The target was a HupH hydrogenase expression protein C-terminal domain-containing protein from Pseudomonadota, possibly just one domain of it. Its site combined a helical face, partly hydrophobic and partly charged, with a neighboring strand and loops.

Target sequence: MTEDGLTLKDFMPKSATGNVPLLLHEIRHALRKLAETGERTVIDLGGIPMFGTEIEEFDRMLGRGEVSATIEAGGPTEIWETEFPGVWRVIHRTAEGLTLARQIEIATVPDILAAQPSDIAAGLARLSTRLAYEYDQEDAK

Starting nanobody (VHH): QVQLQESGGGLVQAGGSLRLSCAASGSSSRITVSGWYRQAPGKQREFVAISDDDDAKYAGSVKGRFTISRDNAKNTVYLQMNSLEPEDTAVYYCNVFIAGQIYWGQGTQVTVSA

Residues are numbered sequentially along each chain, not by an antibody scheme. The nanobody's CDR1 lay against target L22, H25, E26 and H29, while aspartates in CDR2 faced target R28 and R32. CDR3 covered target L22, L23, I43 and I48, and the framework reached target T17, G18 and N19. All structures and outcomes here were computed, so statements about binding reflect modelled interface quality and were never tested experimentally.

Each mutant was built from and compared with the current lead, initially the starting design. The first was N95R, at a CDR3 asparagine resting against target L22. It was predicted to weaken binding greatly. No reliable pose emerged, perhaps because a long, charged side chain fitted poorly beside that leucine.

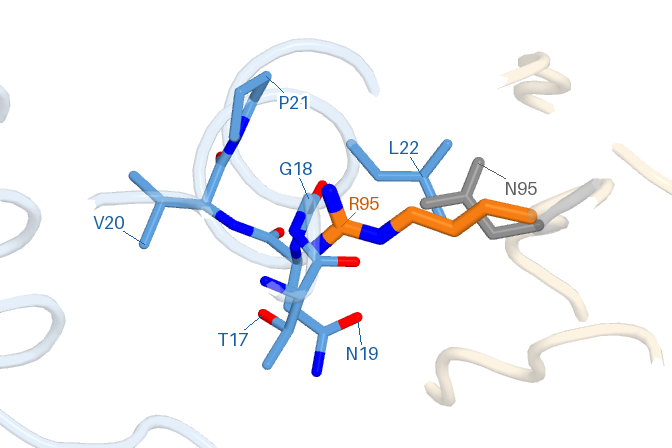
N95R laid onto the lead's pose near target N19 and L22, with the old side chain gray, the new one orange and target residues blue. Each close-up shows one of several predicted models, with close polar atoms joined by dashes; the text counts only contacts that most of the models share.

F97Y added a hydroxyl to a CDR3 ring that contacted target L22, E26 and I43. This swap was expected to reduce affinity. Tyrosine kept L22 and E26 but lost I43, suggesting that a polar tip suited this hydrophobic spot less well.

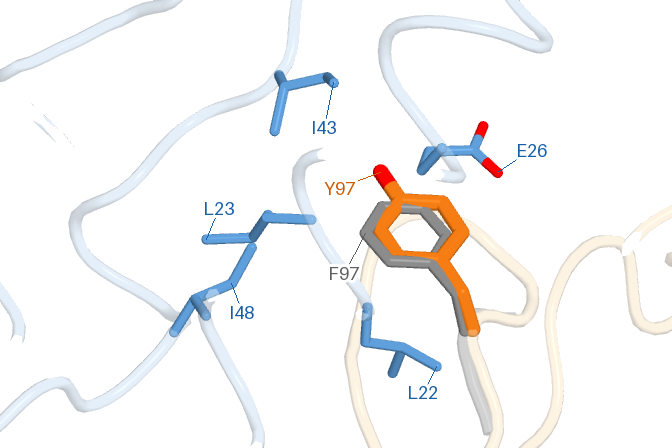
F97Y with target L22, E26 and I43.

In CDR2, D52Q replaced an aspartate that hydrogen-bonded to target H25 and formed a salt bridge with R28. Binding was predicted to be severely impaired. The mutant could not be placed with confidence, and losing the negative charge opposite the arginine was a likely cause.

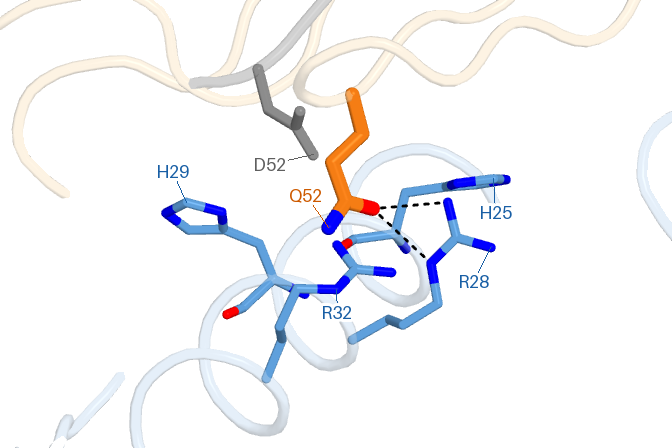
D52Q with target H25, R28, H29 and R32.

D52N+V96Q+F97Y changed the same aspartate and phenylalanine, along with a CDR3 valine that grazed target L22. Together they were expected to reduce affinity sharply. There was no dependable pose to inspect. F97Y had been unfavorable alone, and neutralizing D52 may have added to the cost.

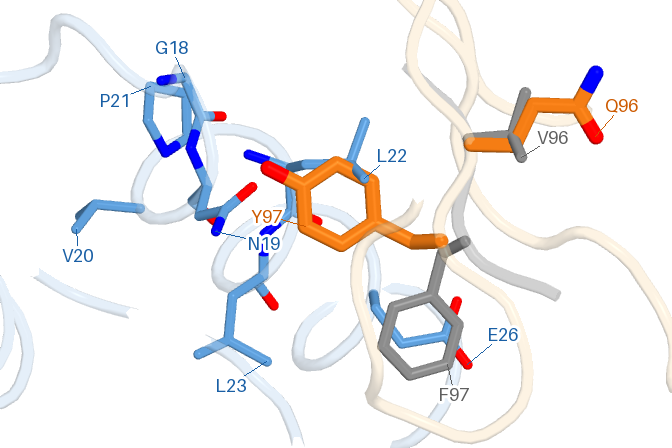
F97Y and V96Q laid onto the lead's pose near target L22, L23 and E26.

N95D put an acid of similar size in place of the asparagine on target L22. It was predicted to impair binding. The aspartate only brushed target T17, N19 and L22, although binder Y37 gained packing on L22, and F97 on target L23 and I48. A charge beside the leucine was probably costly even without extra bulk.

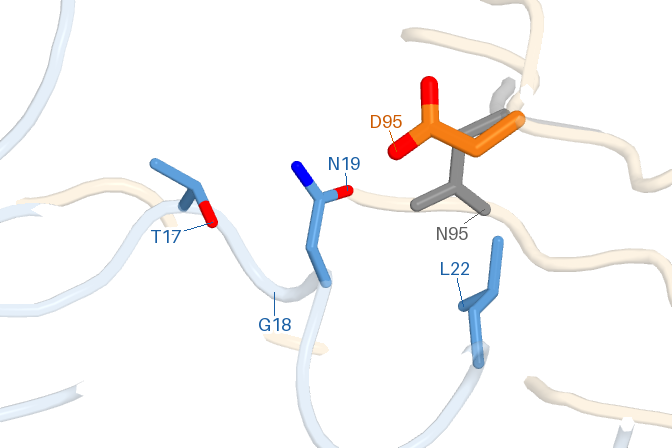
N95D with target T17, N19 and L22.

D52R reversed the charge of the binder aspartate paired with target R28. A large loss of affinity was expected. No credible pose was found, consistent with repulsion from target R28 and R32. As with glutamine, the acid's salt bridge was no longer possible.

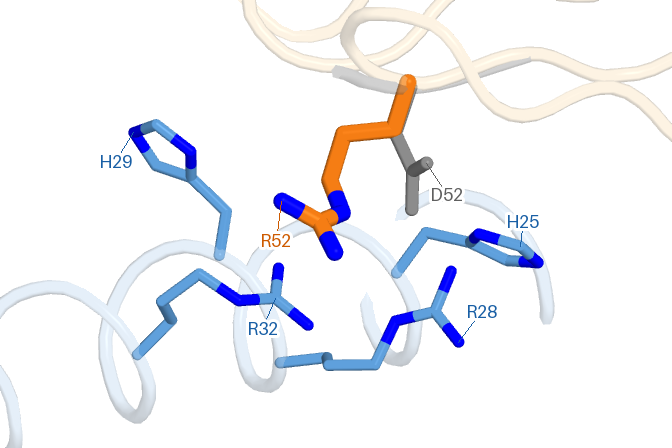
D52R laid onto the lead's pose near target H25, R28 and R32.

T32Y+D54K+N95Y touched every CDR. Binder T32 had hydrogen-bonded to target E26 and leaned on H29, D54 had paired with target R28 and R32, and N95 had met target L22. The combination was predicted to weaken binding drastically. Its placement was uncertain, and although the charge reversal and the bulky rings were plausible causes, their effects could not be separated.

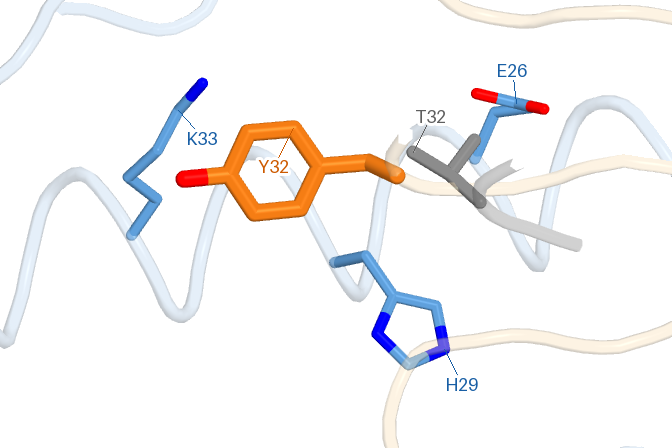
T32Y with target E26, H29 and K33.

D55F exchanged another CDR2 aspartate, salt-bridged to target R28, for an aromatic ring. The swap was predicted to strengthen binding, and this mutant became the current lead. The ring lay against target H25 and R28, and binder D54 gained packing on target R32. Binder Y37 and I50 lost their packing on target G18 and P21, respectively, and D52 lost its hydrogen bond to H25. Histidine and arginine offer flat surfaces to a ring, which may have outweighed those losses.

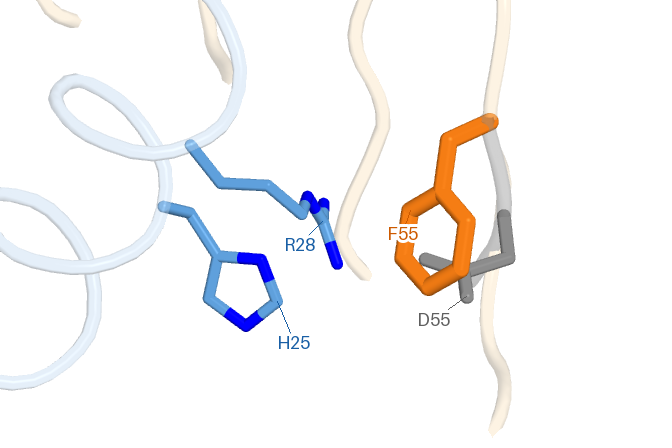
D55F with target H25 and R28.

T32H+F55L+G100L altered that new ring, the threonine on target E26 and H29, and a CDR3 glycine lightly touching target D44 and I48. Predicted binding was far weaker. Histidine kept H29 but lost the E26 hydrogen bond, L55 retained only R28, and L100 skimmed target T41 and V42. Binder I102 also left target L23. These losses apparently mattered more than the return of the contacts given up with D55F, though no single swap could be blamed.

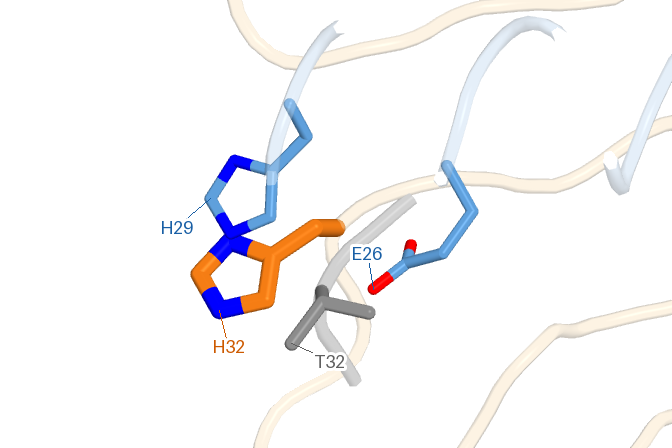
T32H with target E26 and H29.

G100R changed only the glycine near target D44 and I48. It was expected to reduce affinity substantially. Yet the arginine formed a salt bridge with D44 and a hydrogen bond to the backbone of target V42, so the contacts did not explain the result.

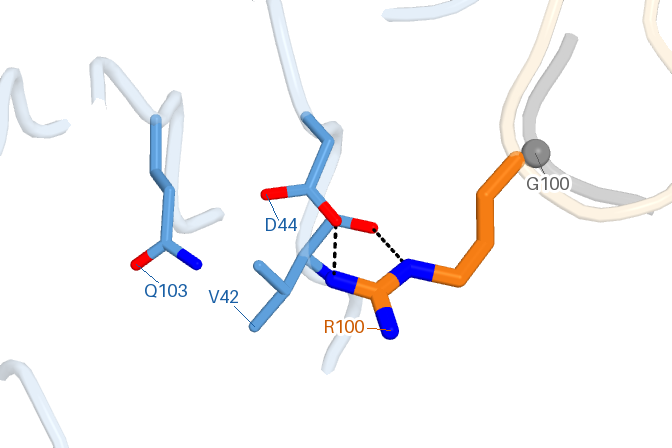
G100R with target V42, D44 and Q103.

I102V shortened a CDR3 isoleucine nestled among target N19, L22, L23 and I48. This small swap was predicted to impair binding severely. Valine held L22 and I48 but no longer reached N19 or L23. It probably underfilled the patch, despite added framework packing on target T17 and G18.

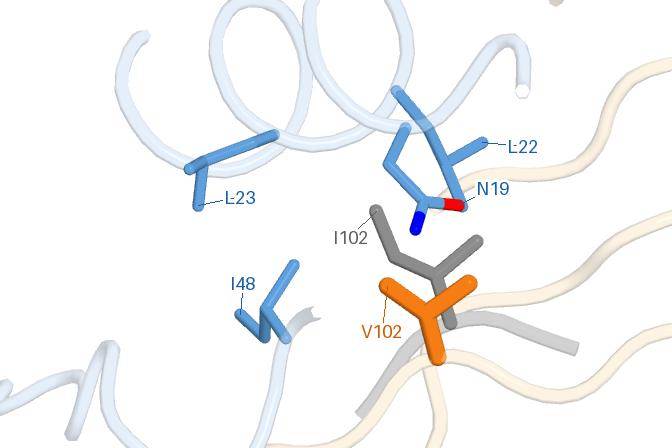
I102V with target N19, L22, L23 and I48.

With N95K, lysine replaced the asparagine on target L22. Affinity was expected to fall steeply. Lysine hydrogen-bonded to target N19 and the T17 backbone but gave up L22. Binder F97 gained packing on target L22 and L23, while Q101, I102 and W104 lost theirs on target G47, L23 and G18, respectively. As with arginine and aspartate, charge seemed unwelcome here, especially on a long side chain.

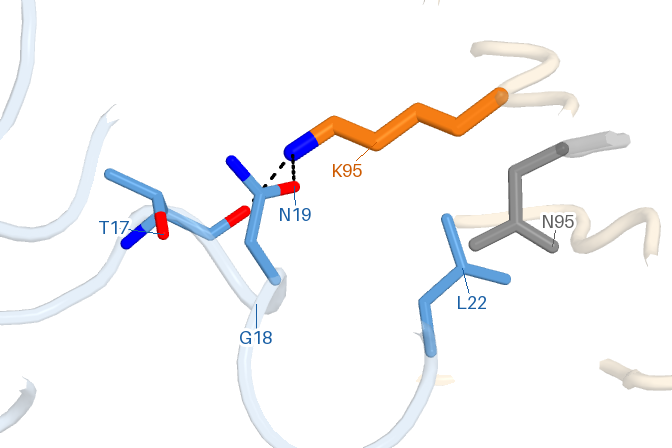
N95K with target T17, G18, N19 and L22.

K57D reversed the charge of a CDR2 lysine that had no consistent contact with the target. It was predicted to improve binding and joined D55F in the current lead. The aspartate made no lasting contact either, but the pose shifted and binder R45 met target M12. A more negative CDR2 may have suited the target's arginines at a distance, though direct contacts offered no explanation.

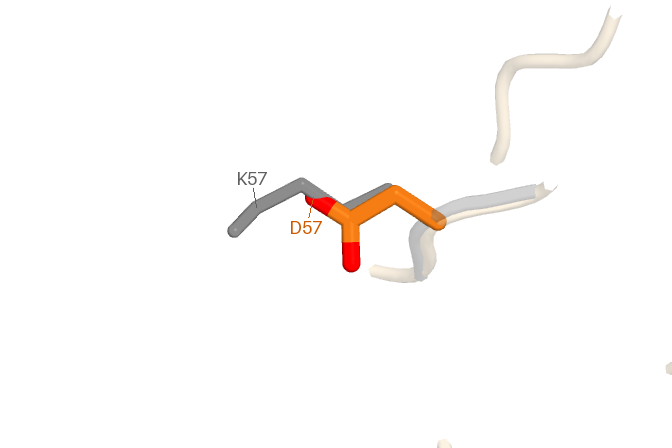
K57D with the previous binder laid onto the new pose and no target residue close enough to draw.

V33H placed histidine at a CDR1 valine seated against target L22, H25 and E26. The prediction was for much weaker binding. No trustworthy pose remained, suggesting that this spot could not accommodate a larger, more polar side chain.

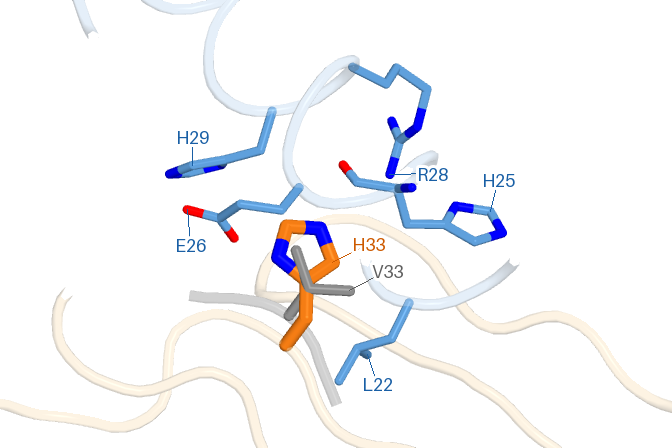
V33H with target L22, H25 and E26.

D53N+V96D+F97L changed residues that grazed target H29 and L22, respectively, plus the ring then resting on target E26 and I43. The mutant was predicted to impair binding heavily. It lacked a reliable pose. A new charge near L22, the missing ring or a less acidic CDR2 could each have contributed.

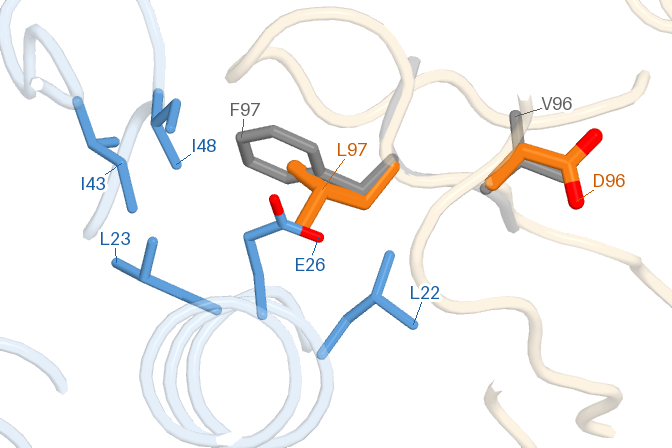
F97L and V96D laid onto the lead's pose near target L22, E26 and I43.

S34W introduced tryptophan at a CDR1 serine in faint contact with target L22. This was expected to reduce affinity greatly. The complex could not be modelled confidently, probably because the large ring had too little room.

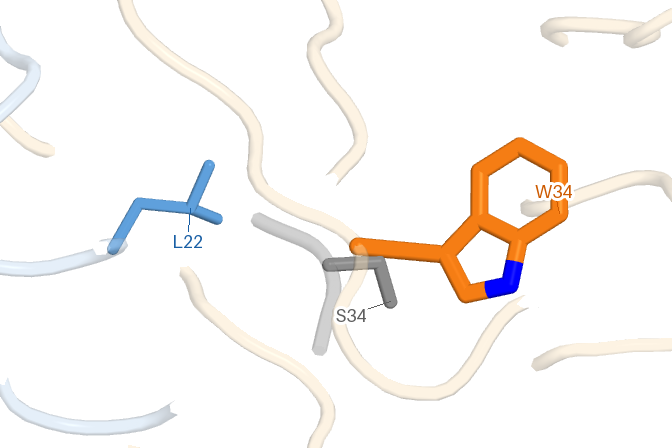
S34W with target L22.

I102M substituted an unbranched chain for the isoleucine among target N19, L22, L23 and I48. Binding was predicted to weaken markedly. Methionine kept all those partners, but the pose moved. Binder R45 left target M12, Y37 hydrogen-bonded to the target G18 backbone, and F97 gained target L22 and L23. The contacts alone did not account for the loss. Considered alongside valine, it suggested that isoleucine's particular shape mattered.

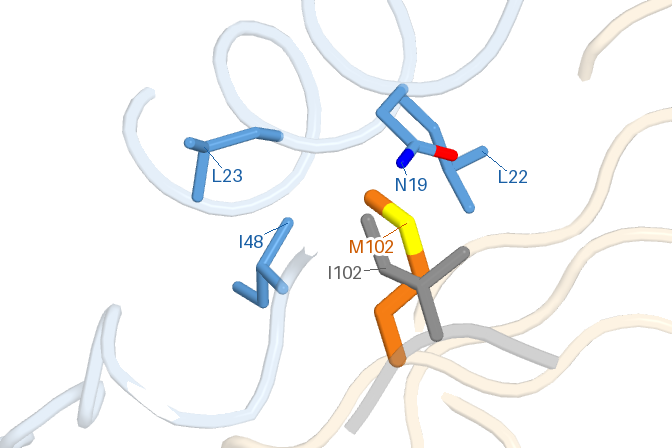
I102M with target N19, L22, L23 and I48.

T32S+G100D+Q101K replaced the threonine on target E26 and H29, the glycine brushing target I48, and a CDR3 glutamine lying against target G47. The combination was expected to enhance affinity and became the current lead. Binder S32 hydrogen-bonded to E26 and H29, D100 packed against target I43 and D44 and hydrogen-bonded to the D44 backbone, and K101 only skimmed G47 and I48. Binder V33 and D52 also engaged target H29, while I50 left target L22 and F55 left target H25. Closer engagement of the strand and H29 probably helped, but none of these swaps was tested alone.

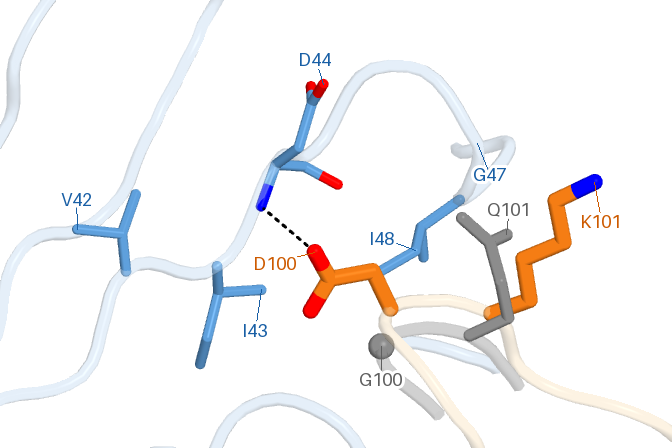
G100D and Q101K with target I43, D44, G47 and I48.

The best design overall carried T32S+D55F+K57D+G100D+Q101K. Its interface was modelled with confidence, and it was predicted to bind far more strongly than the starting nanobody.

Final sequence: QVQLQESGGGLVQAGGSLRLSCAASGSSSRISVSGWYRQAPGKQREFVAISDDDFADYAGSVKGRFTISRDNAKNTVYLQMNSLEPEDTAVYYCNVFIADKIYWGQGTQVTVSA

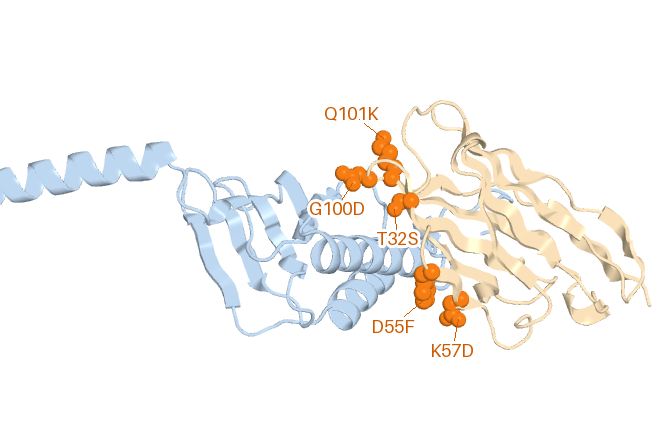
The final complex, with the target pale blue, the binder pale orange and side chains that differ from the start as orange spheres.

Against this target, the predictions favored a closely fitted core. That meant isoleucine at binder position 102 on target N19, L22, L23 and I48, phenylalanine at 97 on target E26, I43 and I48, and a compact valine at 33 against the helix. Beside target L22, they preferred neutral asparagine at binder 95 and a small residue at 34. Binder W104, never varied, held target G18 and N19.

Around that core, the predictions favored aspartate at binder 52 facing target R28 and R32, phenylalanine at 55 against R28, and aspartate at 57 despite its lack of direct contact. Serine at binder 32, bonded to target E26 and H29, and aspartate at 100, against the strand, were supported only in combination with K101. The swaps to avoid were those that removed the acid at binder 52, put charge at 95, added bulk at 33 or 34, added a hydroxyl at 97, placed arginine at 100 or reshaped I102.